The target is a Lar family restriction alleviation protein from Photorhabdus.

Target sequence: MKDELNLPCECGGTAVLCWSLWGDKYSYRHKCVRCQDESISYDTPEESASAWMKRMSEAIENHFKTQ

Starting nanobody, numbered sequentially along the chain: QVQLVESGGGLVQAGGSLRLSCAASGRTSGIRIMGWFRQAQGKEREFVATIALGGGYPYYTNSVKGRFTISRDDATNTVYLQMNSLKPEDTAIYYCAALRPRPGDGRRKGNFDLYWGQGTQVTVSS

Folding the sequences together gives this model.
């Protein structure tokens, strides 16, 4: 489960799931361990992972368009 | 240095299914994402589905969610796109893509190599 949410970063590093607890509510985000780029927080790990992969898919599209 | 070969395209009736394959060969170490893009006649190439290699986390464009499934065979660097409930608007050339991040400064966005296959035609008749 944790390894399934380790995601690639544009920089070549790996973005890992981070969480914080505020009272009894968890929030989740992805942060690249290489370049330290970090997402905003989401209510579930799956939302955080989906948002990160959206960024990666958009990077591929943009790279193609600028070629 | 990376070759991507698509297969599995063809002609199907609306509502039908096809399964595309993309095999990566050559210098495949370091590929972190593979995916499928498509280009209909007269339109720009557009994102369909991607999958993160290693963990296998998929991501889909909204118009194909629930109908298409991307998967990967970790042992062979092959990705598949199972396309169900096909519609005429899915007609396009489907291209496989592979992303290999470049070693270097970790703060430069877009610092990756992108490889494309030759494409496979999918035609969905009404």

Every structure and outcome here is a computed prediction, with no binding measurement behind it.

The first trial combines p.Tyr57Asp, p.Tyr59Phe and p.Phe112Gly in the nanobody, and the calculation strongly disfavors it. In the starting design, Tyr57 in CDR2 rests on the target's Leu5 and Ala49 and hydrogen bonds to the backbone of Glu46. Nearby, Tyr59 lies along the target's Met53, Lys54 and Ser57, while Phe112 in CDR3 meets its His63. The variant cannot be placed reliably. Losing two aromatic rings could be costly, but the effect cannot be assigned to any one substitution.

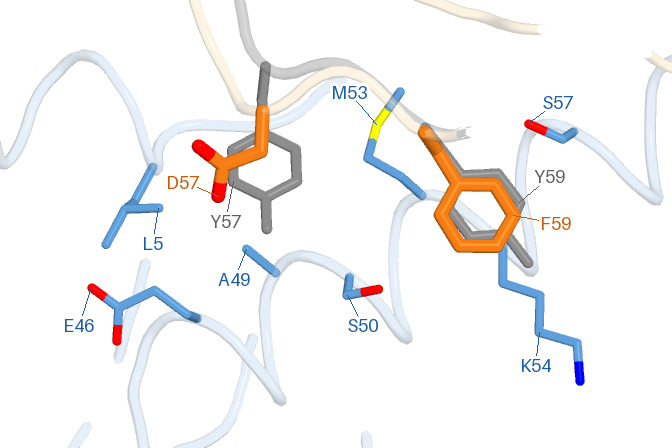
With old side chains in gray, new ones in orange and the target in blue, p.Tyr57Asp and p.Tyr59Phe are laid onto the earlier pose near target Leu5, Ala49, Met53 and Lys54. Only one of the repeated predictions is pictured each time, with dashes for its possible hydrogen bonds; some don't hold up in repeat predictions, and the text doesn't count them.

The next trial, p.Thr50Val with p.Tyr57Leu and p.Phe112Leu, is neither favored nor disfavored, so the starting design stays. Val50 lacks the hydroxyl that bonded to the target's Ser57 and only grazes the surface. Leu57 gives up tyrosine's hydrogen bond but settles against the target's Leu7, Ala49 and Met53. In CDR3, Leu112 contacts target Glu10 instead of His63, and Pro103 reaches target Gly12. Gains and losses may be canceling out.

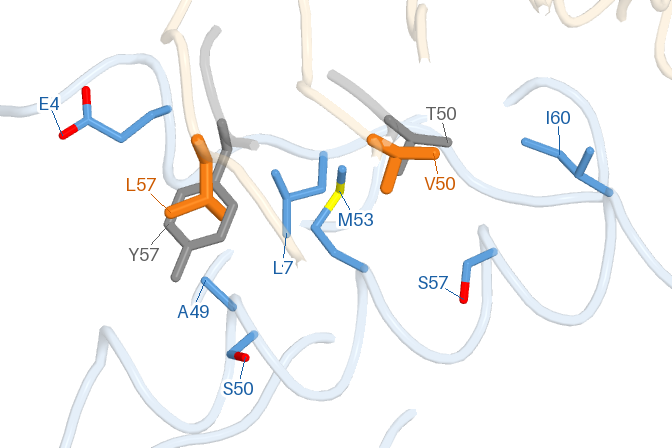
A close-up of p.Tyr57Leu and p.Thr50Val with target Leu7, Ala49, Met53, Ser57 and Ile60.

On its own, p.Pro101Glu is disfavored. The nanobody's Pro101, in CDR3, sits against the target's Gly12, and with glutamate there the model finds no dependable pose. Glycine has no side chain, so a compact ring can approach its backbone closely. A flexible, charged replacement probably fits less well and also removes proline's restraint on the loop.

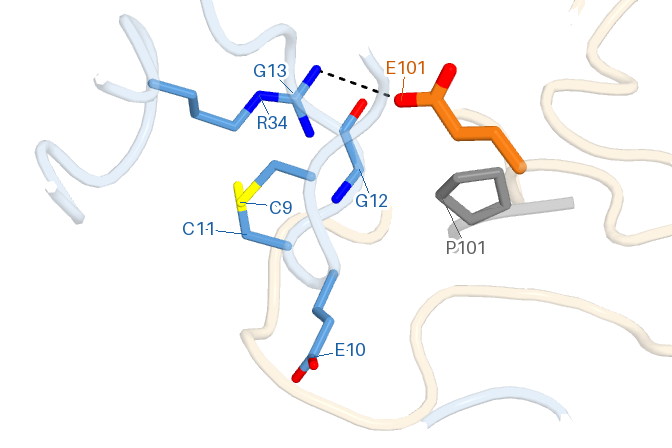
Here p.Pro101Glu appears with target Glu10, Cys11, Gly12 and Arg34.

The calculation disfavors p.Tyr57Arg, which leaves the position of the nanobody uncertain. The original tyrosine lies on the target's Leu5 and Ala49. Arginine might seem a good partner for the target's nearby Glu46, but tyrosine's bond is to that residue's backbone, and the packing surface itself is nonpolar. A charge is plausibly a poor match for it.

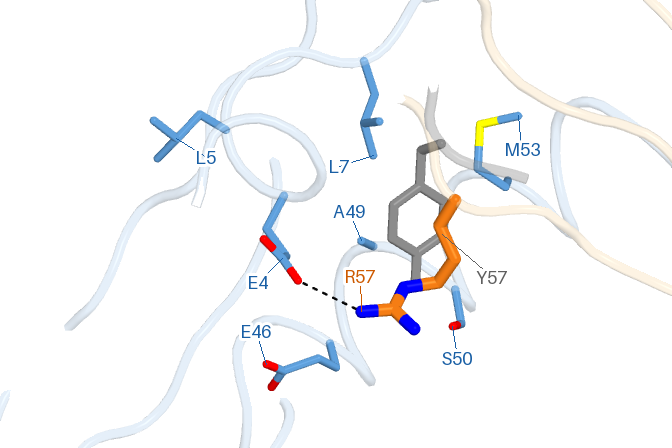
The p.Tyr57Arg substitution is shown among target Leu5, Leu7, Glu46 and Ala49.

Together, p.Ala52Asp, p.Tyr57Ser and p.Pro101Gly are strongly disfavored, and no trustworthy complex emerges. Ala52, in the nanobody's CDR2, had touched the target's Met53. The other two substitutions shrink the side chains that covered target Leu5, Ala49 and Gly12. Lost packing is a reasonable explanation, though this trial cannot say whether the aspartate contributes.

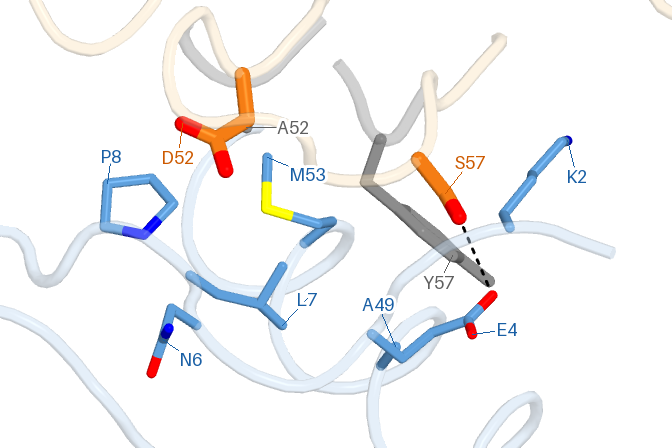
This view shows p.Tyr57Ser and p.Ala52Asp near target Leu7, Pro8, Ala49 and Met53.

With p.Asp113Tyr, the calculation favors the variant, and it becomes the best design so far. Neither aspartate nor tyrosine at this CDR3 position keeps a consistent contact with the target, so direct contacts do not explain the gain. An indirect effect on the loop is possible, since the neighboring nanobody residues Phe112 and Leu114 both touch the target.

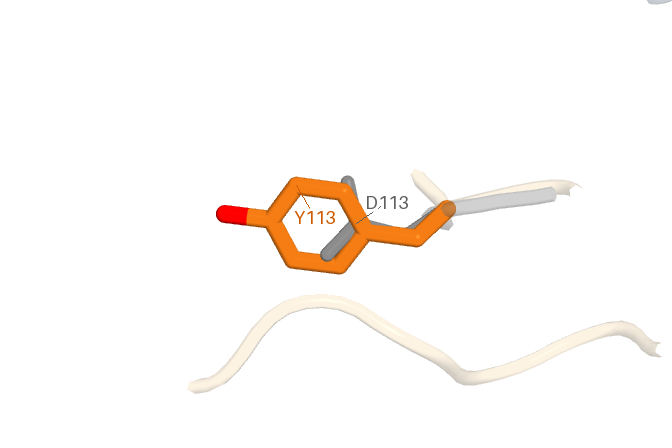
The site of p.Asp113Tyr, with no target residue close enough to draw.

Added to that design, p.Pro101Tyr is strongly disfavored. Proline's contact with the target's Gly12 gives way to an unresolved binding pose. Both a charged side chain and a large aromatic one have now fared worse here, which suggests that proline's compact shape or its hold on the backbone is what counts.

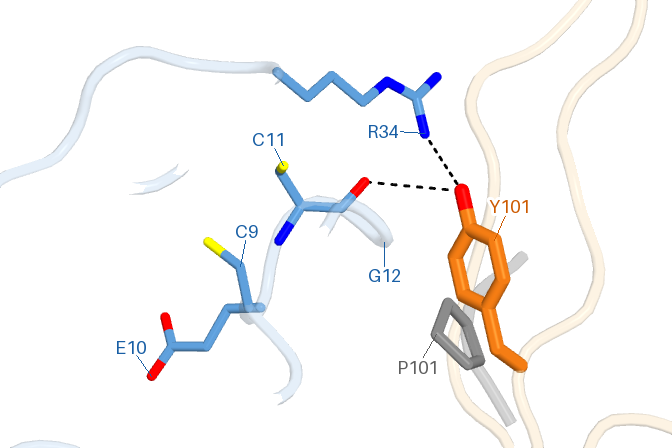
A close-up of p.Pro101Tyr with target Cys9, Cys11, Gly12 and Arg34.

The CDR2 substitution p.Gly55Leu is strongly disfavored by the calculation. Glycine only brushes the target's Glu4, whereas leucine packs against it, and the nanobody's Ile33 gains contact with target Met53. However, Arg32 in CDR1 loses its hydrogen bonds to the backbone of target Gly12 and Gly13, and the nanobody's Ala52 leaves target Pro8. The added bulk seems to shift the nanobody, so a local contact comes at the expense of others farther away.

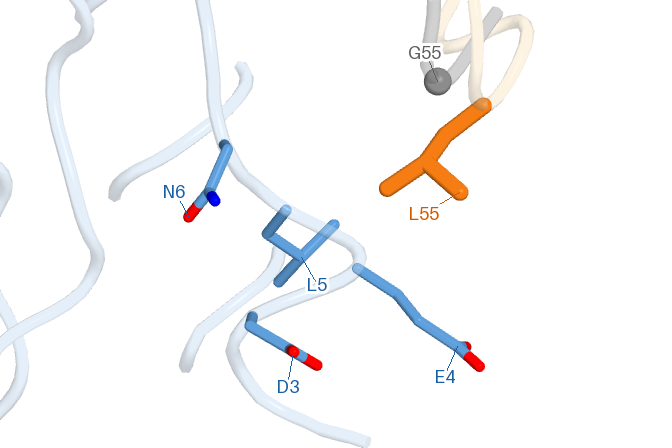
The p.Gly55Leu substitution beside target Asp3, Glu4, Leu5 and Asn6.

A trial of p.Arg32Gln, p.Pro101Ser and p.Lys109Ser is heavily disfavored. Gln32 still rests on the target's Pro8 but lacks arginine's hydrogen bonds to Gly12, Gly13 and Thr14. Ser101 hardly reaches target Gly12. Ser109 removes a positive charge near the target's Arg55 and makes only glancing contact with Glu10. The nanobody's Ala52, Gly110 and Phe112 also lose contacts, with target Pro8, Glu10 and Ala59 respectively. Any relief of charge repulsion appears to be outweighed.

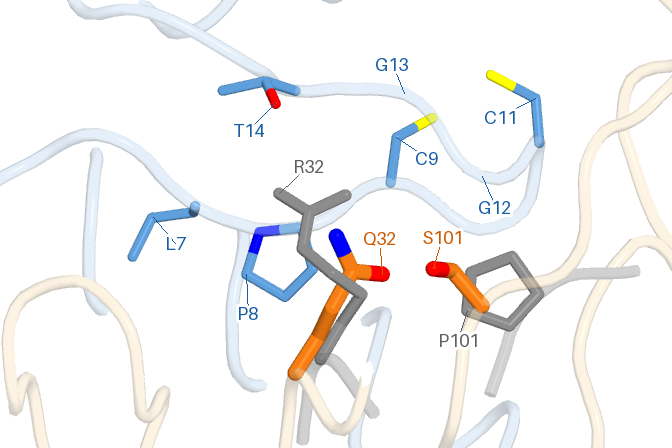
Here p.Arg32Gln and p.Pro101Ser are drawn with target Pro8, Gly12, Gly13 and Thr14.

The combination of p.Ala52Asp, p.Tyr57Leu and p.Tyr113Asp is favored, making it the best design so far, with the original aspartate back at position 113. Asp52 keeps alanine's contact with the target's Met53 and trades Pro8 for Leu7. Leu57 covers target Leu7 and Ala49, a smaller footprint than tyrosine's, with no hydrogen bond to Glu46.

Other contacts rearrange too. The nanobody's Arg32 switches from the backbone of target Gly12 and Gly13 to that of Asn6, its Ile33 meets target Met53, and its Gly110 now pairs backbone to backbone with target Glu10. The new fit may explain the gain, but the credit belongs to the substitutions as a set.

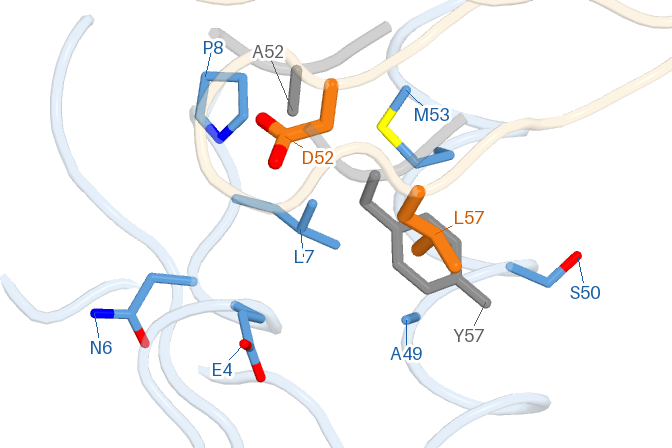
A view of p.Tyr57Leu and p.Ala52Asp with target Leu7, Pro8, Ala49 and Met53.

Tested alone on this design, p.Pro101Gly is strongly disfavored, and the model cannot settle on a pose. Glycine removes the ring that lay against the target's Gly12 and gives the backbone much more freedom. Since a smaller residue fares poorly just as larger ones do, crowding alone is unlikely to explain the preference for proline.

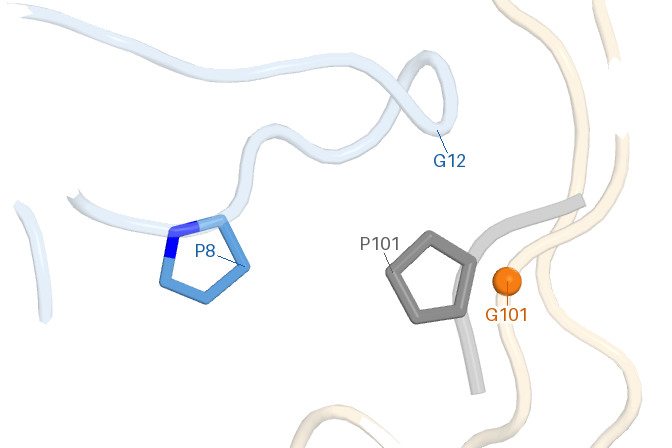
The p.Pro101Gly substitution opposite target Pro8 and Gly12.

The calculation strongly disfavors p.Arg32Tyr. The nanobody's Arg32 lies across the target's Pro8 and hydrogen bonds to the backbone of Asn6, while the tyrosine variant has no reliable placement. An aromatic ring can stack on proline, but it lacks arginine's flexible reach and multiple hydrogen bond donors. The earlier glutamine variant, which kept the packing and lost the bonds, is consistent with that reading.

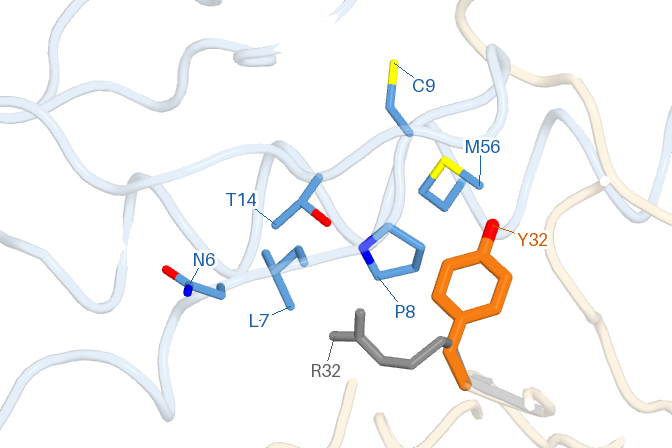
Here p.Arg32Tyr is laid onto the earlier pose near target Asn6, Leu7 and Pro8.

Next, p.Phe112Met is strongly disfavored. Phenylalanine spans the target's Glu10 and His63, whereas methionine keeps only Glu10. The nanobody's Pro103 picks up target Gly12, but its Lys109 loses contact with target Glu10, and Gly110 and Asn111 lose their backbone hydrogen bonds to that residue. The ring may brace this stretch of CDR3. Leucine was tolerated here earlier, though alongside other substitutions and in a different design, so the need for a ring may depend on context.

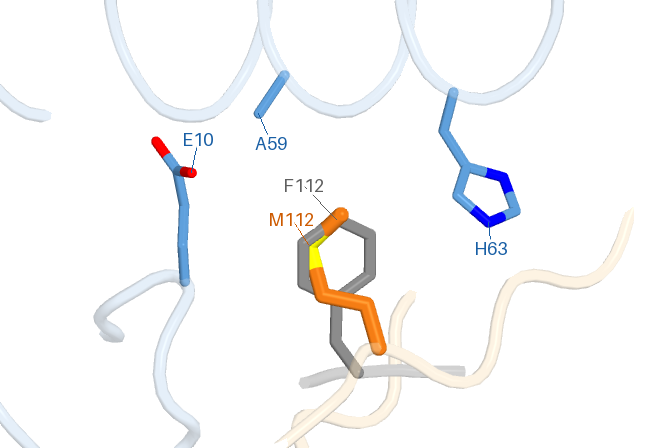
A close-up of p.Phe112Met with target Glu10, Ala59 and His63.

For p.Leu57Ser, the outcome is strongly disfavored, with no credible pose. Leucine covers the target's Leu7 and Ala49, and a short, polar serine probably leaves that hydrophobic patch exposed. Serine appeared here before in a combination, and this trial shows that it can do harm by itself.

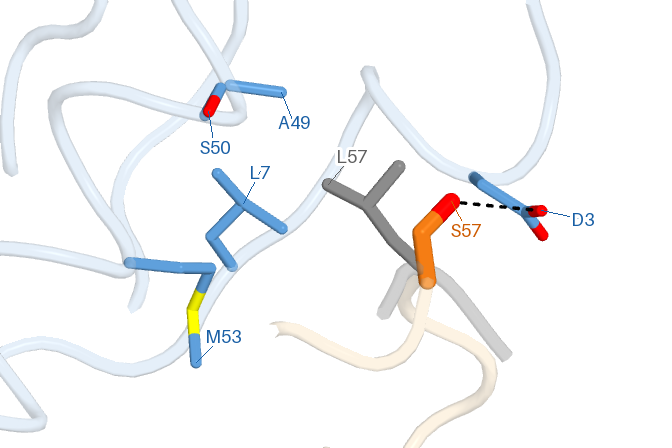
The p.Leu57Ser substitution near target Leu7, Ala49, Ser50 and Met53.

The calculation also weighs heavily against p.Tyr59Leu. The nanobody's Tyr59 lies on Met53 and Lys54 in a target helix, and with leucine the complex is no longer predicted with confidence. A broad, flat ring likely covers those long side chains better than a short, branched group can. Phenylalanine was tried only in combination, so the role of the hydroxyl remains open.

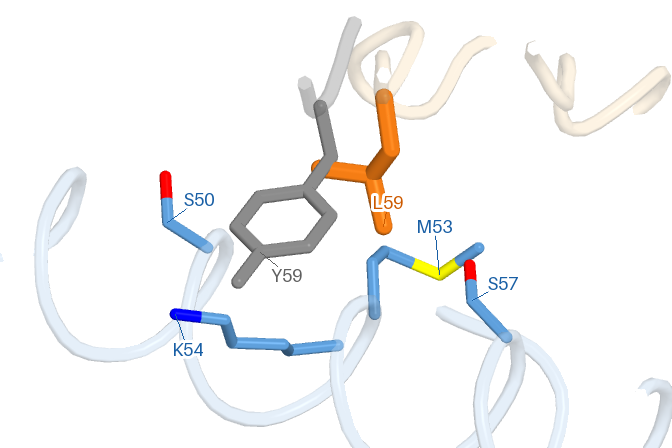
This view shows p.Tyr59Leu with target Ser50, Met53, Lys54 and Ser57.

The conservative substitution p.Leu57Ile is favored and is carried forward in the best design so far. Isoleucine keeps the contact with the target's Ala49 and leans on Leu5 instead of Leu7. The two side chains are equal in size and similarly hydrophobic, so the gain probably comes from shape, with isoleucine branching closer to the backbone.

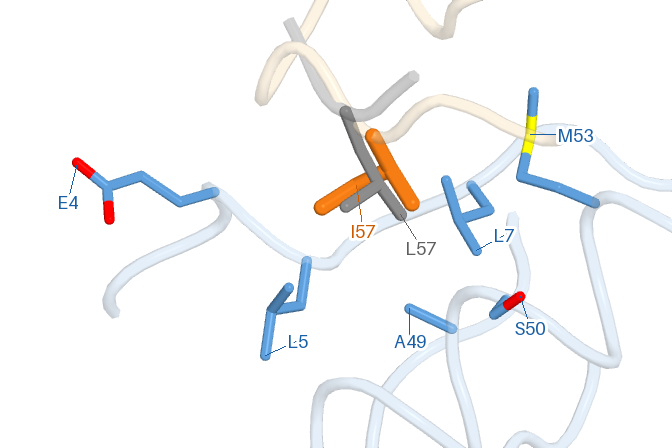
A close-up of p.Leu57Ile among target Leu5, Leu7, Ala49 and Met53.

Tried again on this design, p.Asp113Tyr is strongly disfavored. Asp113 has no lasting contact with the target, yet the tyrosine variant yields no dependable pose, and the contacts offer no explanation. The same substitution was favored when the nanobody carried Ala52 and Tyr57, so its effect evidently depends on the rest of the sequence.

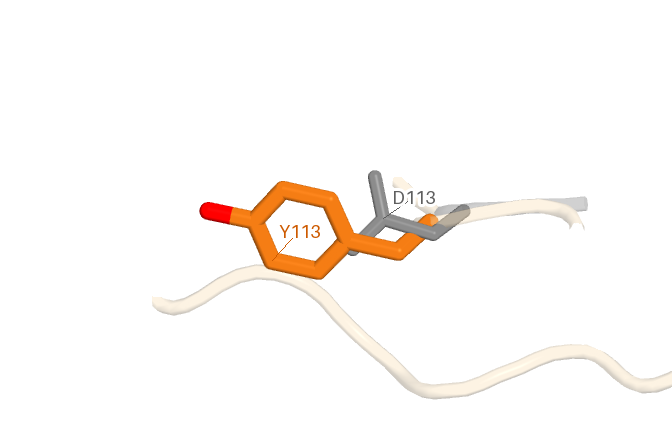
The p.Asp113Tyr substitution, with no target residue near enough to appear.

The best design overall carries just p.Ala52Asp and p.Tyr57Ile relative to the start. The calculation strongly favors it over the starting nanobody, although confidence in its predicted interface is only moderate.

Final sequence: QVQLVESGGGLVQAGGSLRLSCAASGRTSGIRIMGWFRQAQGKEREFVATIDLGGGIPYYTNSVKGRFTISRDDATNTVYLQMNSLKPEDTAIYYCAALRPRPGDGRRKGNFDLYWGQGTQVTVSS

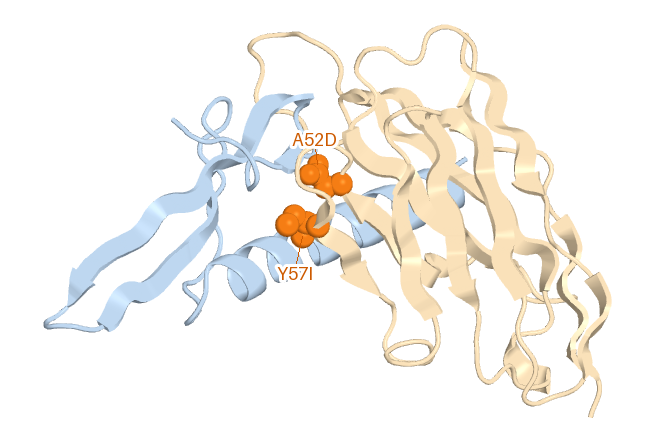
The whole final complex, with the target in pale blue, the nanobody in pale orange and the side chains from p.Ala52Asp and p.Tyr57Ile as orange spheres.

For this target, the predictions favor a CDR2 that covers the nonpolar surface around target Leu5, Leu7, Ala49 and Met53. Nanobody position 57 wants a sizable hydrophobic side chain, with isoleucine the best of those tried. Tyr59 is preferred to leucine over target Met53 and Lys54, and glycine to leucine at position 55. Asp52 is accommodated, though its own contribution was never isolated.

In CDR1, the predictions favor Arg32, which both packs on target Pro8 and reaches the target's backbone. In CDR3, they favor Pro101 against target Gly12, and Phe112 against target Glu10, Ala59 and His63, where it may support the backbone bonds from the nanobody's Gly110 and Asn111 to Glu10.

The modeled interface also includes positions that were never varied. The nanobody's Ile33 packs on target Pro8, Met53 and Met56. Its Phe37, Arg45, Phe47, Leu99, Leu114 and Trp116 form a largely hydrophobic face against the target helix from Ser57 to Phe64, with a salt bridge from nanobody Glu44 to target Lys65 at the edge.

The predictions argue against charged or small polar residues at nanobody position 57, bulk at 55, and replacing Arg32, Tyr59 or Pro101. With the final CDR2, they also argue against tyrosine at 113, so even a substitution away from the interface needs checking again when the design around it changes.